# Designing a minibinder against a halobacterial HTH arsR-type protein

How can a small helical protein hold a surface that mixes oily side chains with charged ones? This site, on an HTH arsR-type domain-containing protein from Halobacteria, sets leucines and a methionine beside acidic and polar groups, which are costly to bury without partners.

Target sequence: MTPAADETRLFECETCGGVGIGHNRPTCCGDSMTGVGTTETAVSKPSLETLLQTVFDMSGTELDVCLCVMEGGELTVTALAEQIGYERSVVARHLNHLADLGVVEKRRRIRPEGGHVYVYTPQPPEVVRERLRGEFLSWVRLATAQLDDLQREKVEAIADAETDERQWTVFQEQ

Starting binder: LKRYLEDLKRRARRKIAEEGSEMAREFLRMIEEMEANGEEENMSLSDAPFLVALAREVFHGSQ

Folding the sequences together gives this model.
């Protein structure tokens, strides 16, 4: 099962083990990286919901907030909180996180009666897609570092724990 | 997503009651059918742009 993808592809450097993601074959360690085909994998395609929650920390509450802004086009914290029944502080936190992600834009408005209010508007779909792609790649970098730490911890644990000829165990009594 | 769907249903019911809107009635029926089939979890994120576009048409009209 190896569909020809018009999508992003994976590459691996045979020298350092570096991983590349992109449309074109990158260069690493002075050589072209080796394509990692769409060979069989134990990893399944995540749902969009799983992706958004896992990678971007978007809760179901934040998704409610996001959809309200996308529908209404321009909302204040107060208007949104009243519409969907969340506390203003909760709504504000989610709107600010969505702004940090680039999903909405926070703007300041001077009210006709004086004072100011912040309004939140949805960013264009193409802008959001590019921002979320960038944030995902950042997440991949951080997640890869976690996997490197796991391998290091496993090697150190094996070196510290003498292998019993009868059984391999993680803990020993002191 | 649950709160947004509840909000959509609430607004659709109001529009039906106040205006007799057939479009709002069909929209409400669609949402309720989606929930009855257990599809809201699967549909919520992959179909969100479509749901928002329909909501805009029902509640805000097209320019």
């Amino acid at each position: 099962m190896t569909p020809a993808a018009d999508e992003t592809r994976l590459f691996e450097c045979e020298t350092c083990g570096g991983v590349g993601i992109g449309h074109n074959r990158p260069t690493c360690c002075g050589d072209s990286m080796t394509g990692v085909g769409t060979t069989e994998t134990a990893v399944s395609k995540p749902s969009l919901e799983t992706l958004l929650q896992t990678v971007f920390d978007m809760s179901g509450t934040e998704l409610d907030v996001c959809l309200c802004v996308m529908e209404g086009g321009e909302l204040t914290v107060t208007a949104l909180a009243e519409q969907i029944g969340y506390e203003r502080s909760v709504v504000a936190r989610h709107l600010n996180h969505l702004a940090d992600l680039g999903v909405v834009e926070k703007r300041r408005r001077i009210r006709p009666e004086g004072g100011h209010v912040y309004v939140y508007t949805p960013q264009p779909p193409e802008v959001v897609r590019e921002r979320l792609r960038g944030e995902f790649l950042s997440w991949v970098r951080l997640a890869t570092a976690q996997l490197d730490d796991l391998q290091r911890e496993k090697v150190e644990a094996i070196a510290d724990a003498e292998t019993d000829e009868r059984q391999w165990t993680v803990f020993q009594e002191q | 997503l649950k709160r947004y769907l509840e909000d959509l249903k609430r607004r659709a019911r109001r529009k039906i009651a106040e205006e007799g809107s057939e479009m709002a009635r069909e929209f409400l029926r669609m949402i309720e059918e989606m929930e009855a089939n257990g599809e809201e979890e699967n549909m919520s994120l992959s179909d969100a742009p479509f749901l928002v576009a329909l909501a805009r048409e029902v509640f805000h009209g097209s320019q």

Every structure and every effect on binding described here comes from a computed prediction, not a measurement.

At the start, binder helix 1 lies against target D64, L67, C68, E71 and Q83 to Y86, while helix 3 meets target L48, M70 and E71. Each round edits the reference, the best design so far, which is initially the starting binder.

## Round 1

How does R11->Q alter the way the binder recognises the target? Predicted recognition worsens sharply. Binder R11, in helix 1, forms a salt bridge with target E71, and the variant has no reliable placement. Glutamine is shorter and neutral, so losing that charge pair is the likely cause.

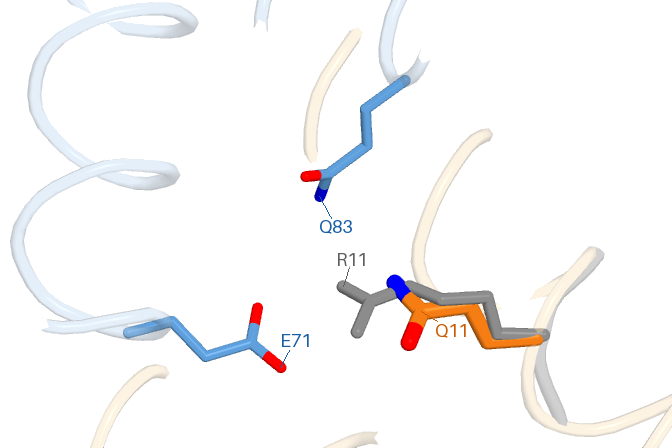
R11->Q overlaid on the reference pose near target E71 and Q83, with the old side chain gray, the new one orange and target residues blue. Only one of the repeated predictions is pictured each time, with dashes for its possible hydrogen bonds; the text goes by what most predictions agree on, which may be fewer bonds.

## Round 2

Is S46->D a gain-of-affinity substitution? No, predicted affinity is essentially unchanged, and the reference stays. The serine, in helix 3, has no consistent target contact, and aspartate only grazes target L48, which cannot pair with its charge.

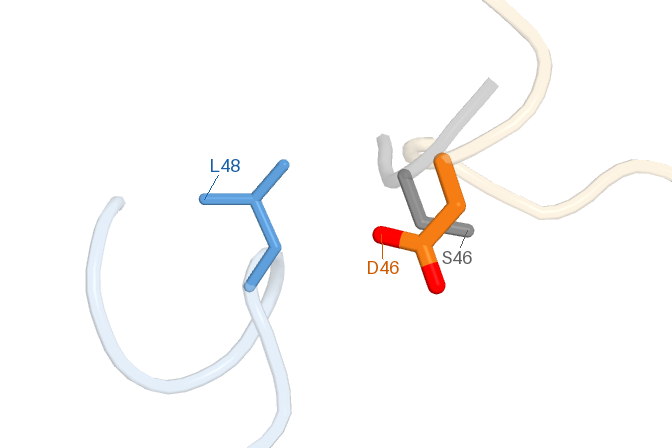
S46->D beside target L48.

## Round 3

What does L1->M/L45->F/H60->L do to binding? It weakens predicted binding. In the reference, binder L1 hydrogen-bonds through its backbone to target G60 and D64, L45 rests against target L48, and H60 hydrogen-bonds to target E71. Leucine cannot replace the histidine's bond, but with three edits and an uncertain pose, the cause stays open.

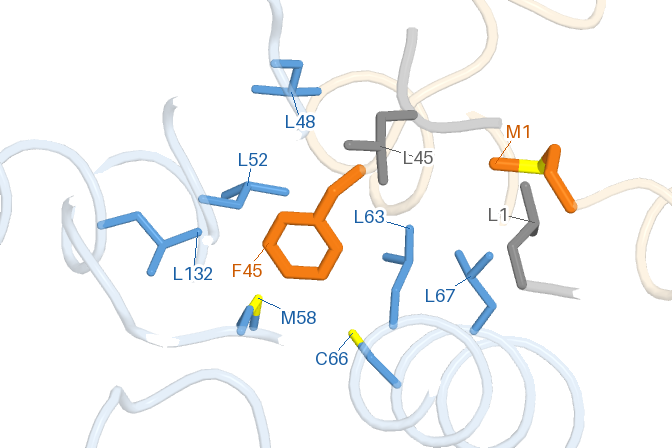
L45->F and L1->M near target L48, L63, L67 and L132.

## Round 4

How does K2->E/R3->A/V52->I change affinity for the target? The model suggests it lowers it, and finds no dependable pose. Binder K2 skims target D64, R3 lies against D64 and Y86 while bonding to the I84 and G85 backbone, and V52 contacts M70 and E71. Placing an acid near D64, truncating the arginine or enlarging the valine could each contribute.

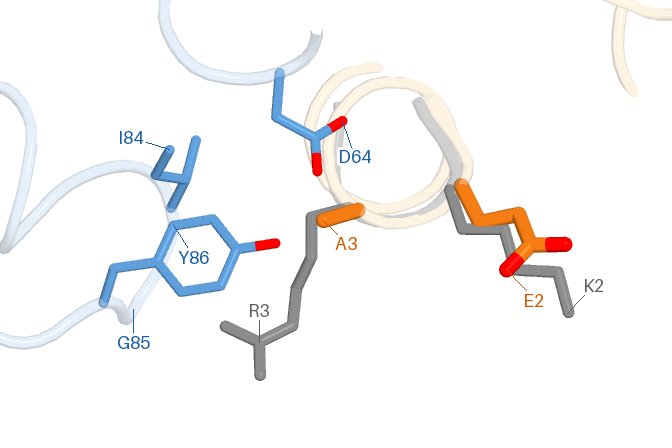
R3->A and K2->E overlaid on the reference pose near target D64, I84, G85 and Y86.

## Round 5

How does R3->K/Y4->F/L45->V affect recognition? Modelled recognition becomes much worse, with no trustworthy pose. Binder Y4, in helix 1, lies against target D64, L67, C68 and E71 and hydrogen-bonds to E71. Phenylalanine lacks its hydroxyl, lysine offers fewer hydrogen-bond donors than arginine, and valine shortens the side chain facing target L48. This round cannot separate those effects.

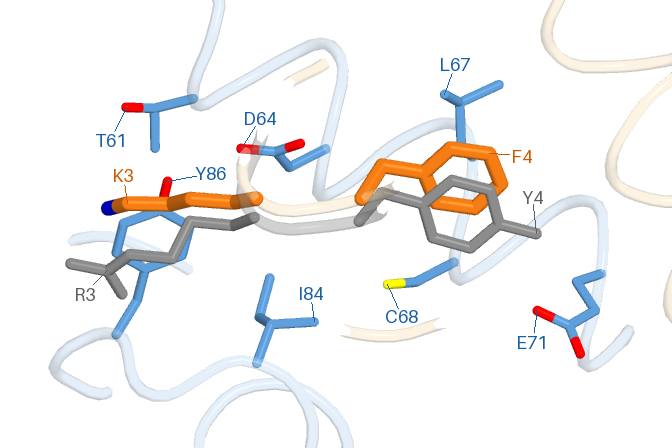
Y4->F and R3->K overlaid on the reference pose near target D64, L67, E71 and Y86.

## Round 6

Is R11->H a gain-of-affinity substitution? No, predicted affinity falls steeply, and the binder's position becomes uncertain. Histidine is short and mostly uncharged at neutral pH. Together with glutamine, it suggests that the bridge to target E71 needs arginine's charge, its reach, or both.

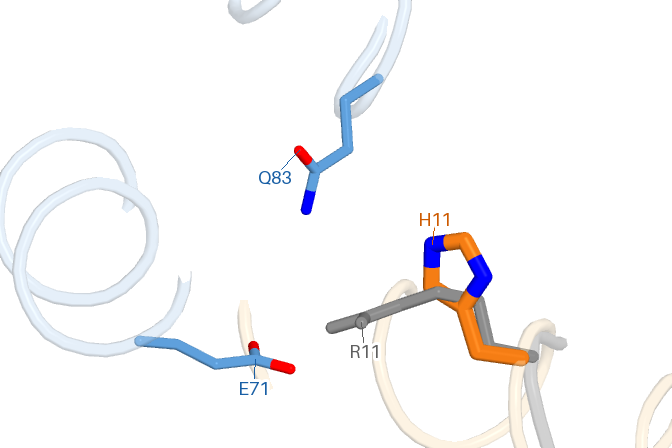
R11->H overlaid on the reference pose near target E71 and Q83.

## Round 7

What does L45->V do to binding? Nothing notable; predicted binding holds steady, and the reference stays. Valine still meets target L48, so this helix 3 position appears to tolerate a smaller hydrophobe. That points to the other two edits in round 5.

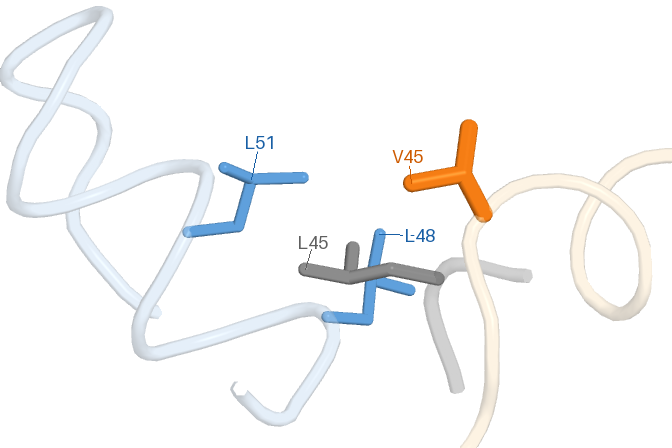
L45->V near target L48 and L51, with the old binder overlaid on the new pose.

## Round 8

How does A48->S change affinity? It probably lowers it greatly, according to the model, which cannot settle on a pose. Binder A48, in helix 3, only brushes target L67. So light a contact hardly explains the loss, although a hydroxyl may be unwelcome beside that leucine.

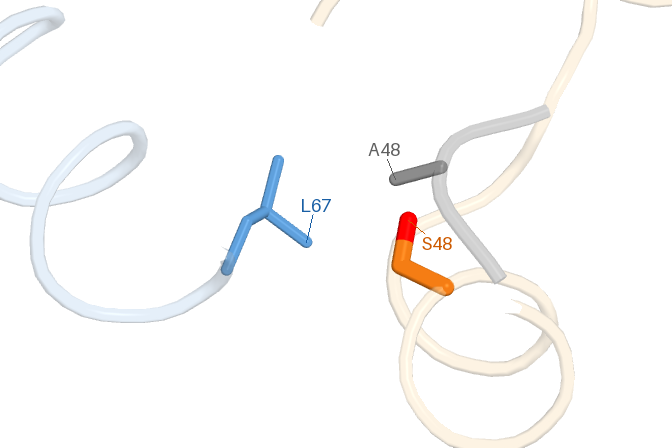
A48->S beside target L67.

## Round 9

How does V52->R alter recognition? Predicted recognition deteriorates badly, leaving no reliable pose. Binder V52, in helix 3, sits against target M70 and E71. Arginine could in principle pair with the glutamate, but a long, charged chain probably fits poorly where compact valine packs.

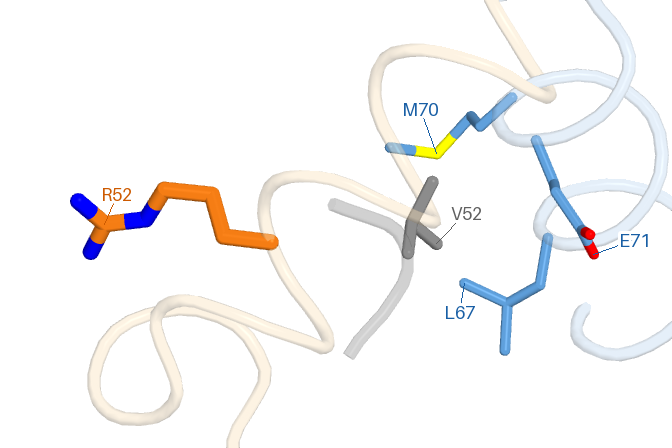
V52->R overlaid on the reference pose near target L67, M70 and E71.

## Round 10

Is R3->K/Y4->F/L45->A a gain-of-affinity combination? No, computed affinity drops heavily, and the placement is again uncertain. Alanine trims the side chain facing target L48 further than valine does. The likeness to round 5 implicates the shared helix 1 edits, which change the groups bonding to target I84, G85 and E71.

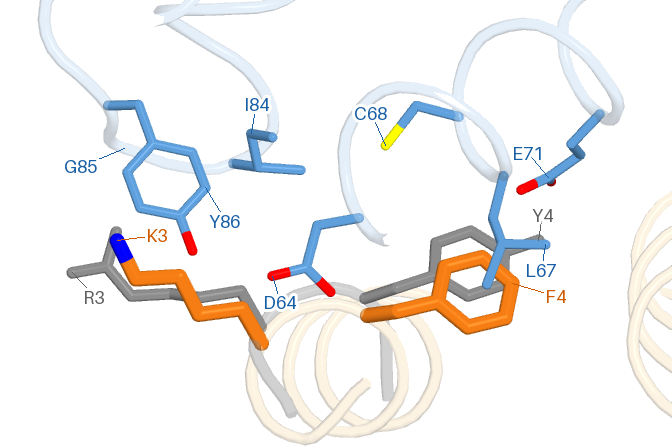
Y4->F and R3->K overlaid on the reference pose near target E71, I84, G85 and Y86.

## Round 11

What does L8->F do to binding? It greatly weakens predicted binding, and no convincing pose remains. Binder L8, in helix 1, makes only glancing contact with target E71, which does not explain the result. The ring may crowd the interface or disturb the binder's own packing.

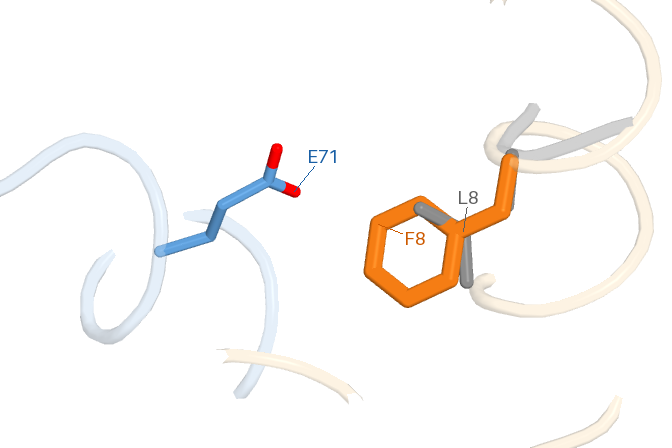
L8->F overlaid on the reference pose beside target E71.

## Round 12

How does Y4->F alone change affinity? It is predicted to lower it sharply, with no secure pose. The ring that lies against target L67 and C68 remains, and only the hydroxyl goes, so its hydrogen bond to target E71 appears important. This edit could by itself account for rounds 5 and 10.

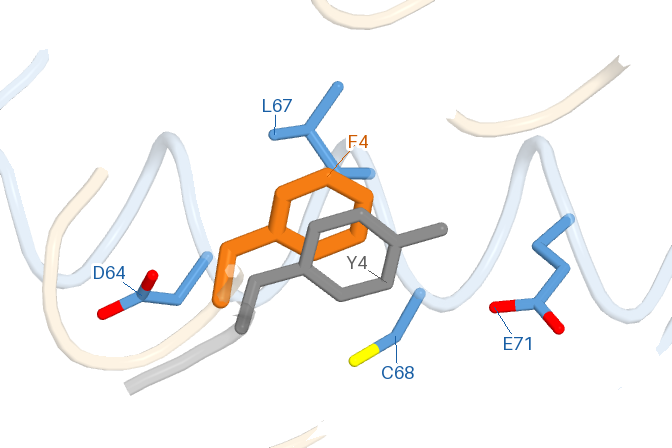
Y4->F overlaid on the reference pose near target D64, L67, C68 and E71.

## Round 13

How does A48->V alter recognition? Modelled recognition improves, and the variant becomes the reference. Where alanine scarcely reaches target L67, valine packs against both L67 and M70. Given the result with serine, this position seems to face a nonpolar space with room to fill.

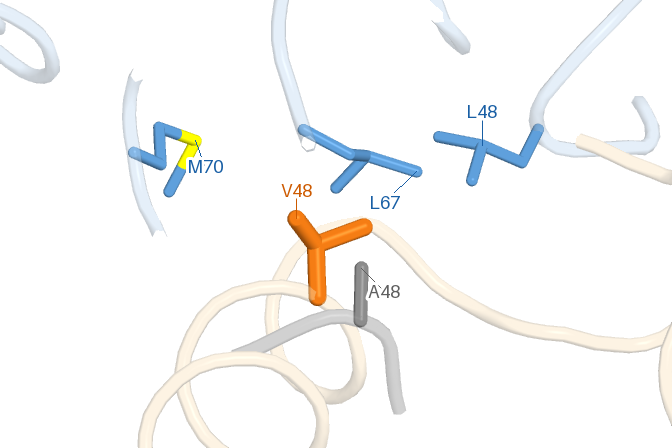
A48->V near target L48, L67 and M70.

## Round 14

Is R3->Y/Y4->L/V52->L a gain-of-affinity combination? No, predicted affinity falls a long way, without a dependable pose. It removes the arginine bonding to the backbone of target I84 and G85, removes the hydroxyl bonding to E71, and enlarges the residue against M70. Round 12 makes the lost tyrosine a suspect, though no edit is isolated here.

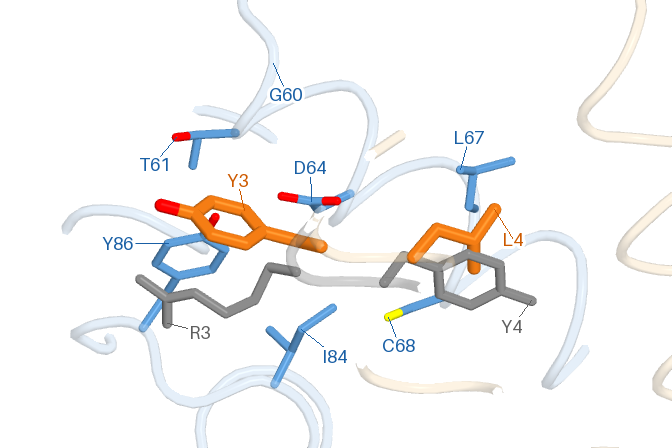
Y4->L and R3->Y overlaid on the reference pose near target D64, L67, I84 and Y86.

## Round 15

What does V48->L do to binding? It strengthens predicted binding and is carried into the reference. Binder L48 keeps valine's contact with target L67, gives up M70, and reaches target L48 and L63. The longer chain probably buries more nonpolar surface within this leucine cluster.

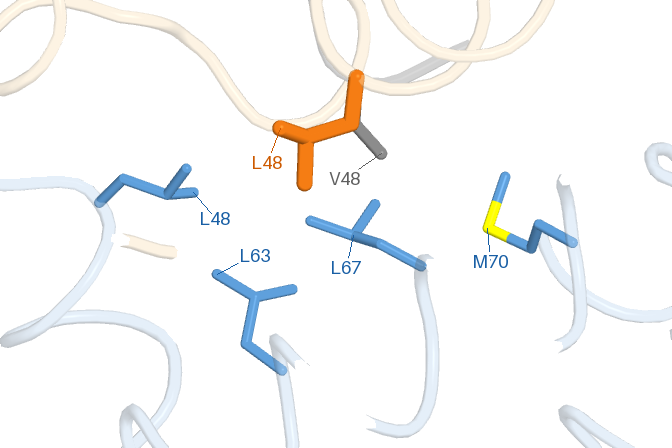
V48->L among target L48, L63, L67 and M70.

## Round 16

How does D7->N change affinity? The prediction is that it lowers it, so the reference stays. Binder D7, in helix 1, hydrogen-bonds to target Q83. Asparagine bonds to that residue's backbone instead and rests against I84. The edit removes a negative charge, but these contacts offer no clear reason for the decline.

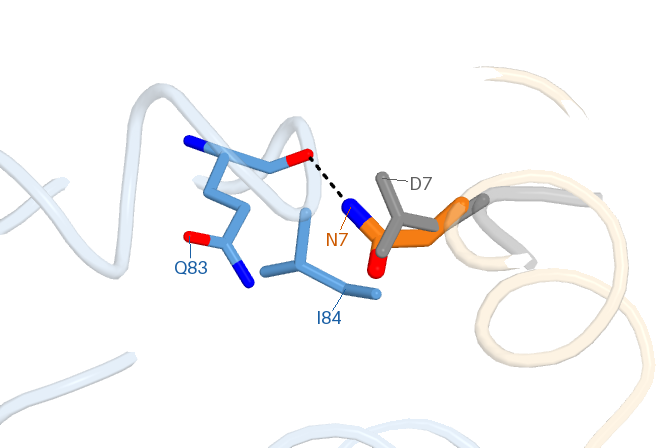
D7->N beside target Q83 and I84.

## Round 17

How does D7->N/S46->D/P49->F alter recognition? Predicted recognition improves, and all three edits enter the reference. Binder P49, in helix 3, barely meets target M70, whereas F49 packs against M70, P125 and V128. Binder D46 forms a salt bridge with target R129, a contact serine lacks, and N7 behaves as in round 16. Binder V52 also gains target L67, while L45 leaves target L48.

Alone, D7->N is unfavorable, and S46->D is neutral in the starting design. The ring's new hydrophobic contacts are therefore a plausible contributor, but P49->F is not tested alone and the edits may cooperate.

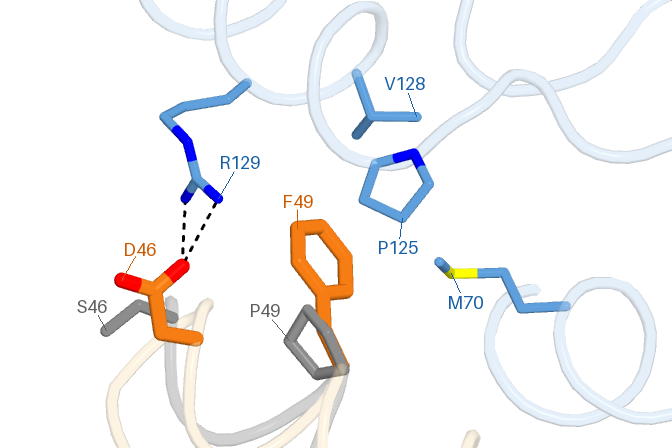
P49->F and S46->D near target M70, P125, V128 and R129.

## Round 18

Is L1->F a gain-of-affinity substitution? No, predicted affinity stays about level, and the reference keeps leucine. Both residues hydrogen-bond through their backbone to target D64, and phenylalanine adds contact with target L67. Extra packing from this terminal loop may be too loosely held to matter.

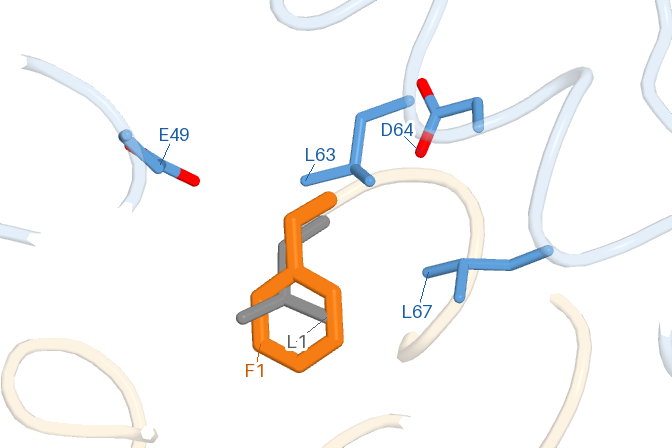
L1->F near target L63, D64 and L67.

## Round 19

What does D46->Q/L48->F/V52->F do to binding? It severely weakens predicted binding and leaves the pose unresolved. Glutamine cannot keep the salt bridge to target R129. Rings replace the leucine against target L48, L63 and L67 and the valine against L67, M70 and E71. Crowding and lost charge are both plausible, and cannot be told apart.

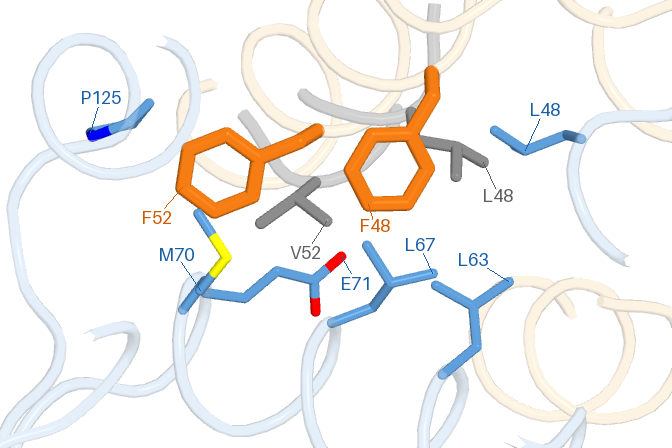
L48->F and V52->F overlaid on the reference pose near target L48, L63, L67, M70 and E71.

## What this target wants

The best design is the reference from round 17, carrying D7->N/S46->D/A48->L/P49->F. It is predicted to bind far better than the start, with a confidently modelled interface.

Final binder: LKRYLENLKRRARRKIAEEGSEMAREFLRMIEEMEANGEEENMSLDDLFFLVALAREVFHGSQ

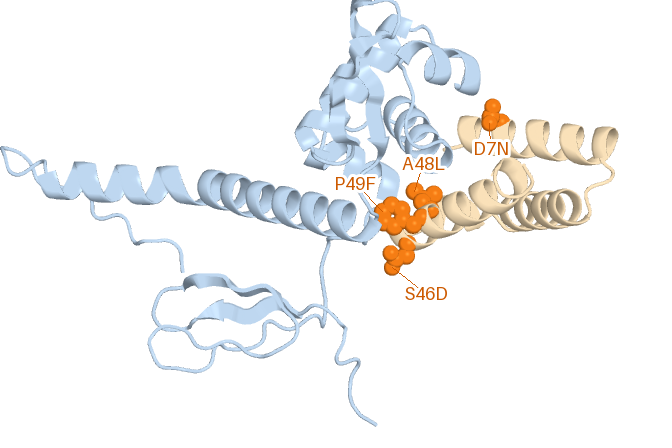
The final complex, with the target pale blue, the binder pale orange and side chains that differ from the start as orange spheres.

The predictions favor polar partners for target E71: a tyrosine hydroxyl at binder position 4 and arginine at 11. Binder H60 also bonds to E71, and R3 to the backbone of target I84 and G85, though neither is tested alone.

On helix 3, they favor leucine at binder position 48, facing the target's leucine cluster, and compact valine at 52. Binder F49 on the target's M70, P125 and V128 patch and D46 opposite R129 are supported as a set with N7, which is unfavorable alone. Binder positions 1 and 45 tolerate the hydrophobic swaps tried singly.

The predictions argue against removing the hydroxyl at binder position 4, shorter neutral residues at 11, serine at 48, arginine at 52 and phenylalanine at 8. Rings at 48 and 52 are also suspect, though tried only together with the loss of D46.